# Mutating a nanobody against a putative nucleotidyltransferase

A phenylalanine on one of the target's helices sits amid the nanobody's loops, with side chains from both CDR2 and CDR3 gathered around its ring. The target is a putative nucleotidyltransferase from Bacteroidota. None of these nanobodies has been made or assayed, so every structure and binding outcome here is computed.

Target sequence: MEIINIHTKTLERLCQKYSVKRMYVFGSVTTPLFTQESDLDFLIDFDDKLDFATYANNFFLLQEELSNLFHRKIDLITEKSLRNPYLIESINASKKMIYGSE

Starting nanobody: QVQLQESGGGLVQAGGSLRLSCAASGRTSSLVAYGWFRQAPGKEREFVAAIVVKIDLTKYVDSVKGRFTISRDNSKNTVYLEMNSLKPEDTAVYYCGAIRKFSSDYENDGKYDYWGQGTQVTVSS

Co-folded model of the target and the binder:
């Protein structure tokens, strides 16, 4: 979690820029097993009123900016794309909100 | 570097169903979105549906909403168009296109980098 906390202001700015309503981290970054080689896993939900094109553009631009910020592989997932109940359960068990509110 | 192959077209009576497949091969990891287009004789190719594959975000032309469903199987690099409640007006050659870089002008067939050969769908009255 330290790598996330260092960048709190930048992450807030990115969420505002790309109309992200909520952002979580999950997986290894939330555990003592996190290393310099570990991926960063983000779960997001965009503003409900984005049209198709804006939603898609913002997703790809945000993914690129997160990769540039952290200099490592970024796994960016939207809440609306989750279908697999086992993946949902795993994410919910470890996720921590870093931007936004319920 | 990407090849697209459509399949699943054919002759069906009005009210029937077909499922089209678009199999992608080659350097498919660069692709971010797929679109289905169709062209009736004497008409320009028109947008039908699109999917942004990583986030399963979909869009449909109004005339097919509720009847057609675009979906994907990432394990097979295949995009589908499930067509239900078919009408004679749906008769066309259906084309699958793919994009390396998403564009807000995704309904414009000029924005697509790769195309298949098309598959004929004929809906009889």
């Amino acid at each position: 979690m330290e790598i996330i906390n260092i960048h709190t202001k930048t992450l807030e700015r990115l969420c505002q820029k790309y109309s992200v309503k909520r952002m979580y981290v999950f997986g290894s970054v939330t555990t003592p097993l996190f290393t310099q080689e570990s991926d960063l896993d983000f779960l997001i939900d965009f503003d409900d009123k984005l049209d198709f094109a804006t939603y898609a553009n913002n997703f790809f631009l945000l993914q690129e900016e997160l990769s540039n910020l952290f200099h490592r592989k970024i796994d960016l997932i939207t809440e609306k794309s989750l279908r697999n109940p086992y993946l949902i359960e795993s994410i919910n068990a470890s996720k921590k909100m870093i931007y936004g509110s319920e | 570097q990407v090849q697209l192959q459509e399949s699943g077209g054919g002759l069906v009576q009005a009210g029937g169903s077909l499922r089209l497949s678009c199999a992608a091969s080659g350097r498919t990891s660069s692709l971010v979105a797929y679109g289905w287009f169709r062209q009736a004789p004497g008409k320009e190719r028109e947008f039908v549906a699109a999917i942004v594959v990583k986030i399963d975000l979909t869009k449909y032309v109004d005339s097919v909403k509720g009847r057609f469903t675009i979906s994907r199987d990432n394990s097979k690099n295949t995009v589908y168009l499930e067509m239900n409640s078919l009408k004679p007006e749906d008769t066309a050659v259906y084309y699958c296109g793919a994009i390396r870089k998403f564009s807000s002008d995704y309904e414009n067939d000029g924005k697509y980098d790769y195309w298949g050969q098309g598959t004929q769908v004929t809906v009889s009255s």

Numbering runs sequentially along each chain, without an antibody numbering scheme. The phenylalanine is target F52, part of a largely helical site that includes Y55, A56, F59 and F60.

At the start, the binder's CDR1 places V32 against target F60. In CDR2, V52, K54, I55, L57 and K59 spread over the aromatic residues, and K54 also hydrogen-bonds to target Q63. CDR3 contributes F102 and Y106.

Each round mutates the template, meaning the best design so far, which is initially the starting nanobody. All mutations are in the binder.

## Round 1

True or false: the L57F/T58V/K59E variant binds the target less tightly than the template does.

Prediction: True, far less tightly, and the template stays.

In the template's CDR2, L57 nestles against target F52, Y55 and A56, while K59 rests on target F52 and T58 only grazes it. The variant has no reliable pose, so its contacts are unknown. A rigid ring at 57 may fit poorly, or glutamate may be an unsuitable neighbour for the target's ring, but these possibilities cannot be separated.

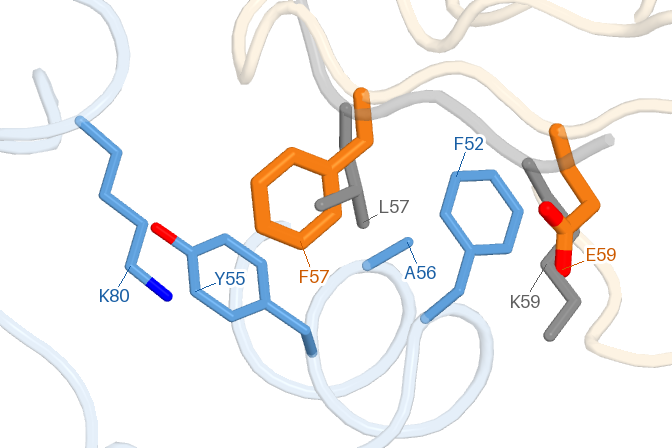
L57F and K59E beside target F52, Y55, A56 and K80, with old side chains gray, new ones orange and target residues blue. Only one of the repeated predictions is pictured each time, with dashes for its possible hydrogen bonds; the discussion ignores those that don't recur across predictions.

## Round 2

Claim: the I55R variant is a better binder than the template. Agree or disagree?

Prediction: Disagree; it binds much worse and is dropped.

Binder I55, in CDR2, lies against target Y55, F59 and T78. With arginine there, the complex cannot be modelled with confidence. The likely reason is that a long, charged side chain is a poor substitute for a compact hydrocarbon beside these aromatic rings.

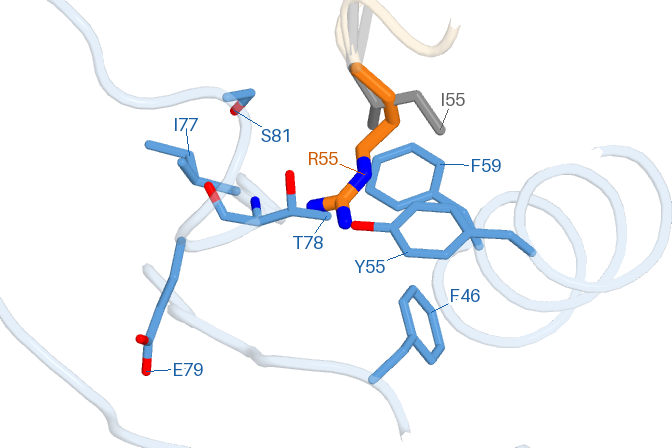
I55R laid onto the template's pose, near target Y55, F59 and T78.

## Round 3

Is S30I/K101R/D105R tolerated without loss of affinity?

Prediction: Yes, with affinity about unchanged. The template is retained.

Position 30 lies in CDR1, and 101 and 105 in CDR3. None holds a lasting contact with the target before or after, which plausibly explains why even a charge reversal at 105 passes with little net effect.

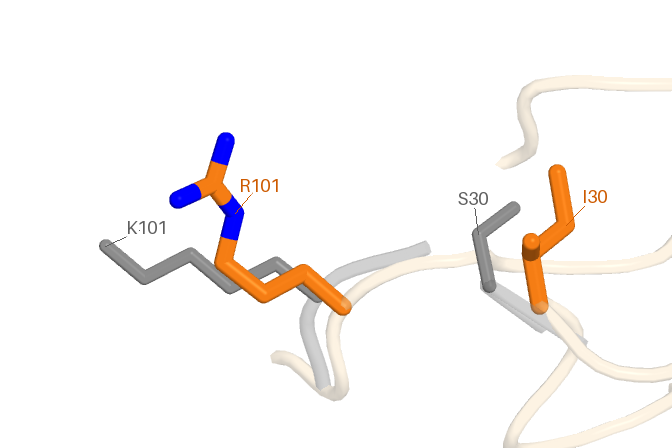
S30I and K101R, with no target residue near enough to draw.

## Round 4

True or false: A33L/S104M/N108D weakens binding relative to the template.

Prediction: False; it binds more tightly and becomes the template.

In CDR1, A33 makes no steady contact, whereas leucine reaches target F52. In CDR3, S104 only brushes target A53 and N57, whereas methionine settles against both. Position 108 stays out of contact, and binder F102 gives up its contact with target F52. The longer nonpolar side chains probably cover more of the helix, though no single mutation can be credited.

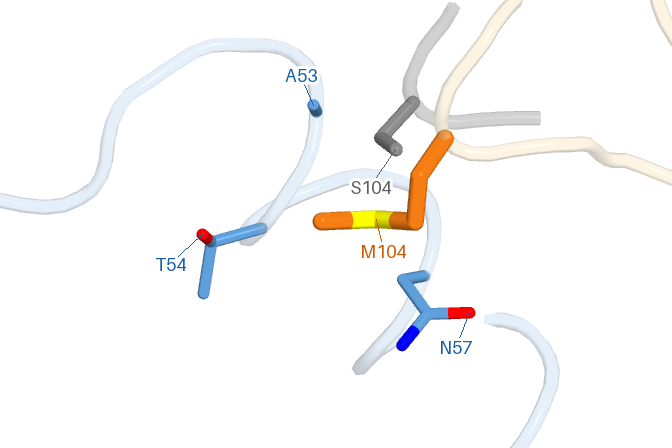
S104M beside target A53, T54 and N57.

## Round 5

Claim: T58V/F102V improves on the template. Agree or disagree?

Prediction: Disagree; binding is far weaker, so neither mutation is kept.

Binder F102 spans target A53, A56, N57 and F60. Valine retains the last three but loses A53, while binder V52 picks up target A56. Position 58 skims target F52 with either side chain. Removing the broad ring looks the likelier cause, since valine offers much less surface to pack with.

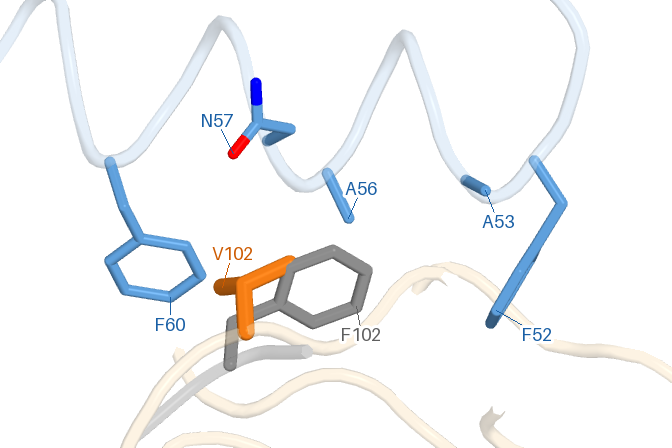
F102V among target F52, A53, A56, N57 and F60.

## Round 6

Is T58Y/F102M/M104W tolerated without loss of affinity?

Prediction: No, much affinity is lost, and the template stands.

Methionine at 102 keeps target A56 and N57 but lets go of A53 and F60. Tryptophan at 104 adds target T54 to A53 and N57, and binder V52 again gains target A56. Tyrosine at 58 remains marginal. A ring at 104 apparently does not make up for the one removed from 102, although any of the mutations could contribute.

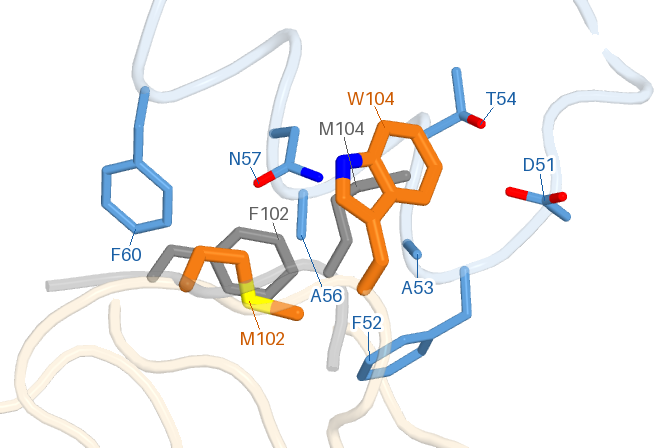
F102M and M104W along target A53, T54, A56, N57 and F60.

## Round 7

True or false: the V52T/F102L/Y106E variant binds less tightly than the template.

Prediction: True, by a wide margin, and it is discarded.

In the template, binder V52 touches target F52 and F60, and binder Y106 leans on target F52 and A53. The variant puts a hydroxyl and a charge into these nonpolar contacts while also removing the F102 ring. No dependable pose emerges, and any of the three changes could be responsible.

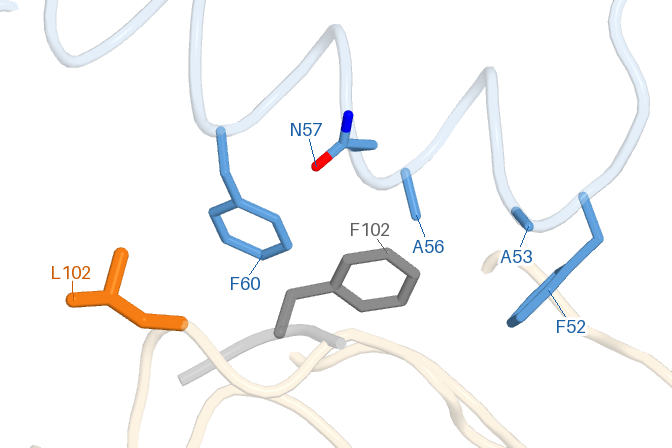
F102L laid onto the template's pose, near target F52, A53, A56, N57 and F60.

## Round 8

Claim: the I55V/T58S/F102L variant is the better binder. Agree or disagree?

Prediction: Disagree; it is far worse, and the template is unchanged.

Each mutation looks conservative, yet each makes a side chain smaller. Binder I55 loses some of the bulk it presents to target Y55 and F59, and 102 loses its ring; T58 is only peripheral. With no trustworthy pose to inspect, the tentative lesson is that keeping these positions hydrophobic is not enough.

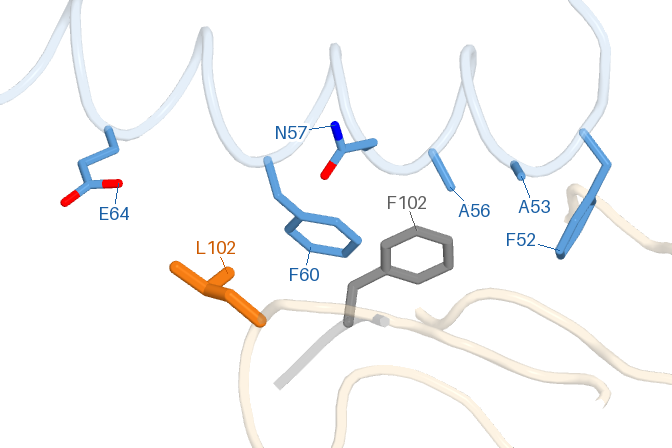
F102L laid onto the template's pose, with target A53, A56, N57, F60 and E64.

## Round 9

Is I99M tolerated without loss of affinity?

Prediction: Yes, and affinity even improves. M99 joins the template.

Neither isoleucine nor methionine at this CDR3 position touches the target consistently, so the contacts do not explain the gain. An unbranched side chain might help the loop settle, but that is conjecture.

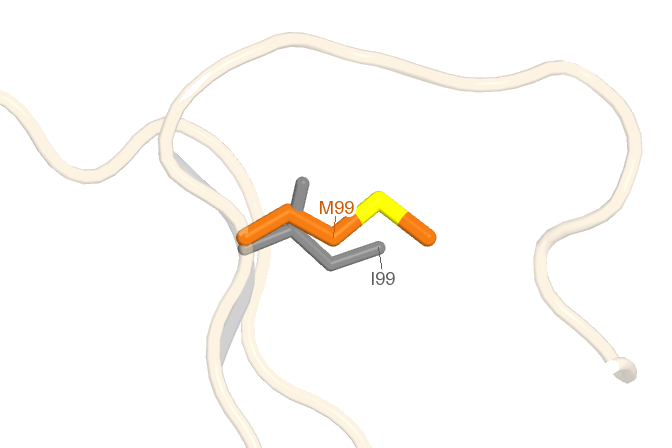
I99M, with no target residue close enough to show.

## Round 10

True or false: I55Y/F102L binds less tightly than the template.

Prediction: True, much less tightly, so it is set aside.

The template's I55 meets target Y55 and F59, and its F102 reaches from target A53 to F60. Adding a ring at the first position and removing it from the second leaves the pose uncertain. Leucine at 102 also appears in two earlier large losses, so tyrosine's own effect is unclear.

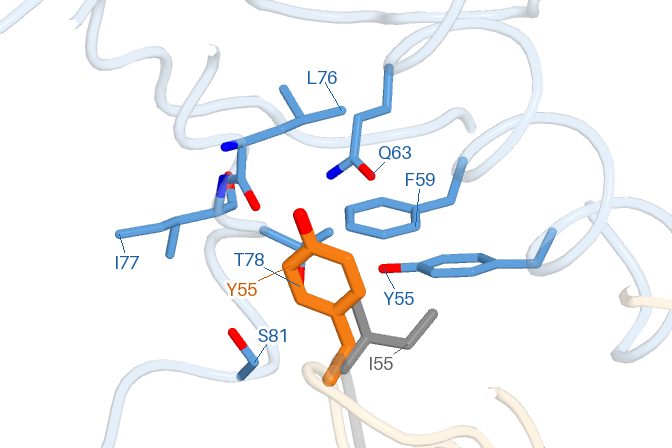
I55Y laid onto the template's pose, near target Y55, F59, Q63 and T78.

## Round 11

Claim: V32F/V52A makes a better binder than the template. Agree or disagree?

Prediction: Disagree; it binds worse and is not carried forward.

Phenylalanine at 32 extends that position's reach from target F60 to A56 and F59, but alanine at 52 loses both target F52 and F60. Elsewhere, binder I55 gains target A56, binder K101 meets target F60, and binder D56 forms a salt bridge with target R83. These additions may fail to compensate for the space valine leaves between the rings.

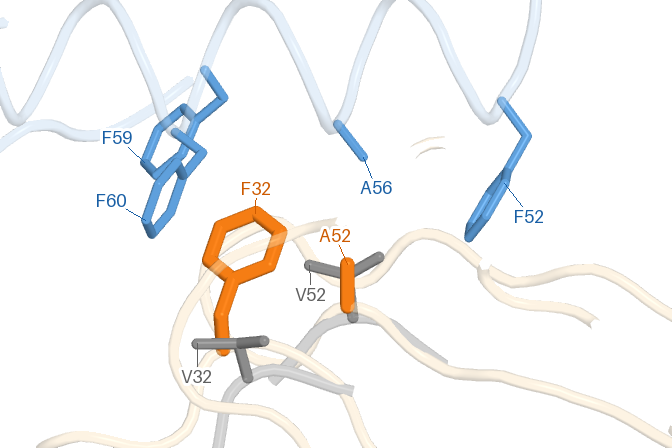
V32F and V52A with target F52, A56, F59 and F60.

## Round 12

Is A50S/V52I/I55L tolerated without loss of affinity?

Prediction: No, affinity falls sharply. The template remains.

In CDR2, serine at 50 grazes target F52 just as alanine does. Isoleucine at 52 and leucine at 55 keep the old contacts, and each adds target A56. The salt bridge from binder D56 to target R83 also appears. However, binder F102 and Y106 both lose target A53, suggesting that reshaping CDR2 disturbs how CDR3 sits.

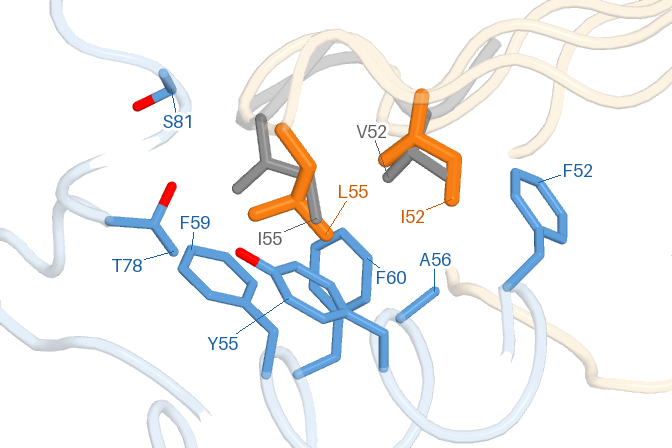
I55L and V52I against target F52, Y55, A56, F59 and F60.

## Round 13

True or false: the F102Q variant binds less tightly than the template.

Prediction: True, and the loss is large. F102 stays.

Where phenylalanine covers target A53, A56, N57 and F60, glutamine merely brushes N57. Binder V52 and M104 gain target A56, but M104 loses target N57 and binder Y106 loses target A53. This single mutation isolates position 102. Together with the valine, methionine and leucine variants, it suggests that this stretch of helix needs a broad, flat, nonpolar partner.

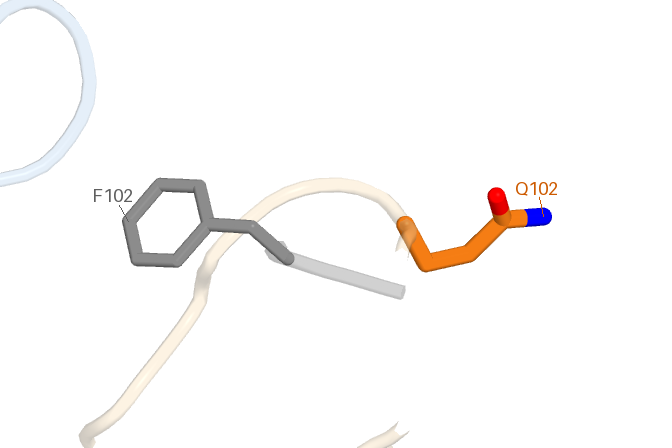
F102Q with the old binder laid onto the new pose, and no target residue near enough to draw.

## Round 14

Claim: the V53P/D105E variant outperforms the template. Agree or disagree?

Prediction: Agree, it binds better and becomes the template.

Neither position has a steady target contact before or after. Nearby, binder D56 forms its salt bridge with target R83, and binder L57 regains target A56, a contact present in the starting design. Proline restricts the backbone and may hold CDR2 in a useful shape, although E105 could also contribute.

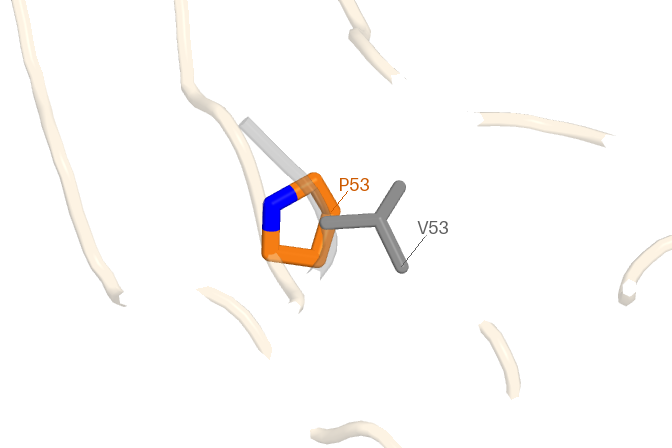
V53P, with no target residue within drawing range.

## Round 15

Is L57Y tolerated without loss of affinity?

Prediction: No, affinity drops steeply, and L57 is retained.

Tyrosine keeps leucine's contacts with target F52 and Y55 but loses A56, which binder I55 picks up. Phenylalanine at 57 also features in the large loss of round 1, so this spot probably suits a branched aliphatic side chain better than a ring.

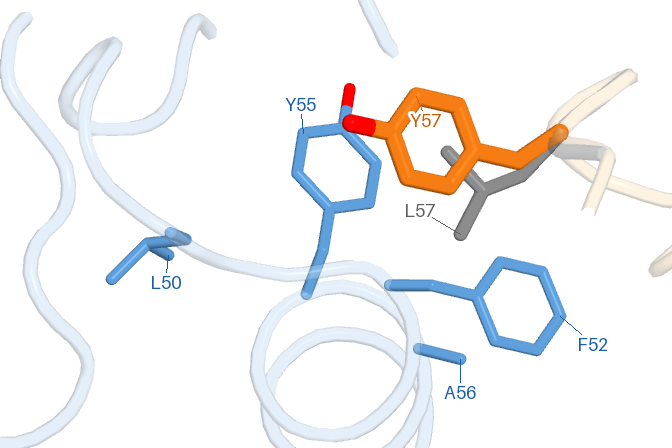
L57Y beside target L50, F52, Y55 and A56.

## Round 16

True or false: S30R/P53V/R100K binds less tightly than the template.

Prediction: True, it binds less tightly, and the template holds.

Positions 30 and 100 make no lasting contact in either form. The restored valine at 53 grazes target F60, while its neighbour, binder K54, loses target F59. That fits the idea that proline shapes CDR2, but the accompanying mutations leave the cause open.

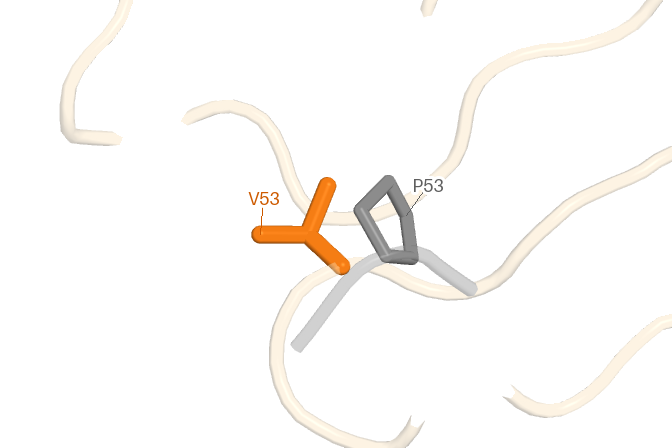
P53V, with no target residue close enough to appear.

## The best design

The best design comes from round 14 and carries A33L/V53P/I99M/S104M/D105E/N108D. Its interface is modelled with confidence, and it is predicted to bind far better than the starting nanobody.

Final sequence: QVQLQESGGGLVQAGGSLRLSCAASGRTSSLVLYGWFRQAPGKEREFVAAIVPKIDLTKYVDSVKGRFTISRDNSKNTVYLEMNSLKPEDTAVYYCGAMRKFSMEYEDDGKYDYWGQGTQVTVSS

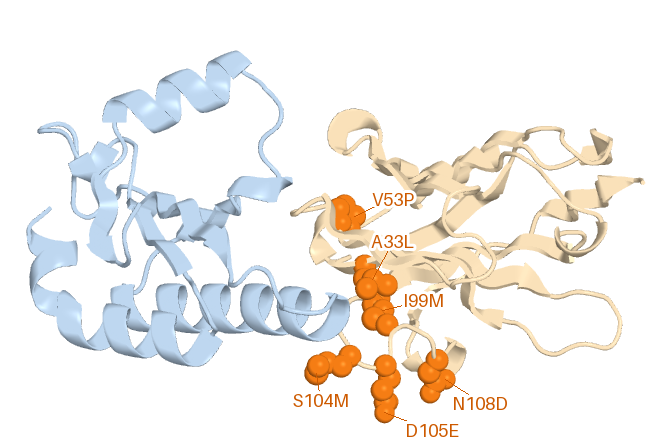
The whole final complex, with the target pale blue, the binder pale orange and side chains that differ from the start as orange spheres.

## What this target wants

The predictions favor closely fitted nonpolar side chains over the target's aromatic helical face. The clearest preferences, each backed by a single mutation, are binder F102 across target A53, A56, N57 and F60; binder I55 against target Y55, F59 and T78; and binder L57 against target F52, Y55 and A56.

Around these, the favored design keeps V52 between target F52 and F60, V32 on target F60 and K54 on target F59. Binder L33, A50, K59 and Y106 surround target F52, and binder M104 covers target A53 and N57. Binder D56 pairs with target R83, although that salt bridge also occurs in variants predicted to bind worse. Away from direct contact, the predictions favor M99 and, less certainly, P53.

They argue against removing the ring at 102, adding one at 57, or putting arginine at 55. Even mild substitutions at 52 and 55 deserve caution, though these appear only in combinations. Here, additional contacts often accompany weaker predicted binding when established ones are lost.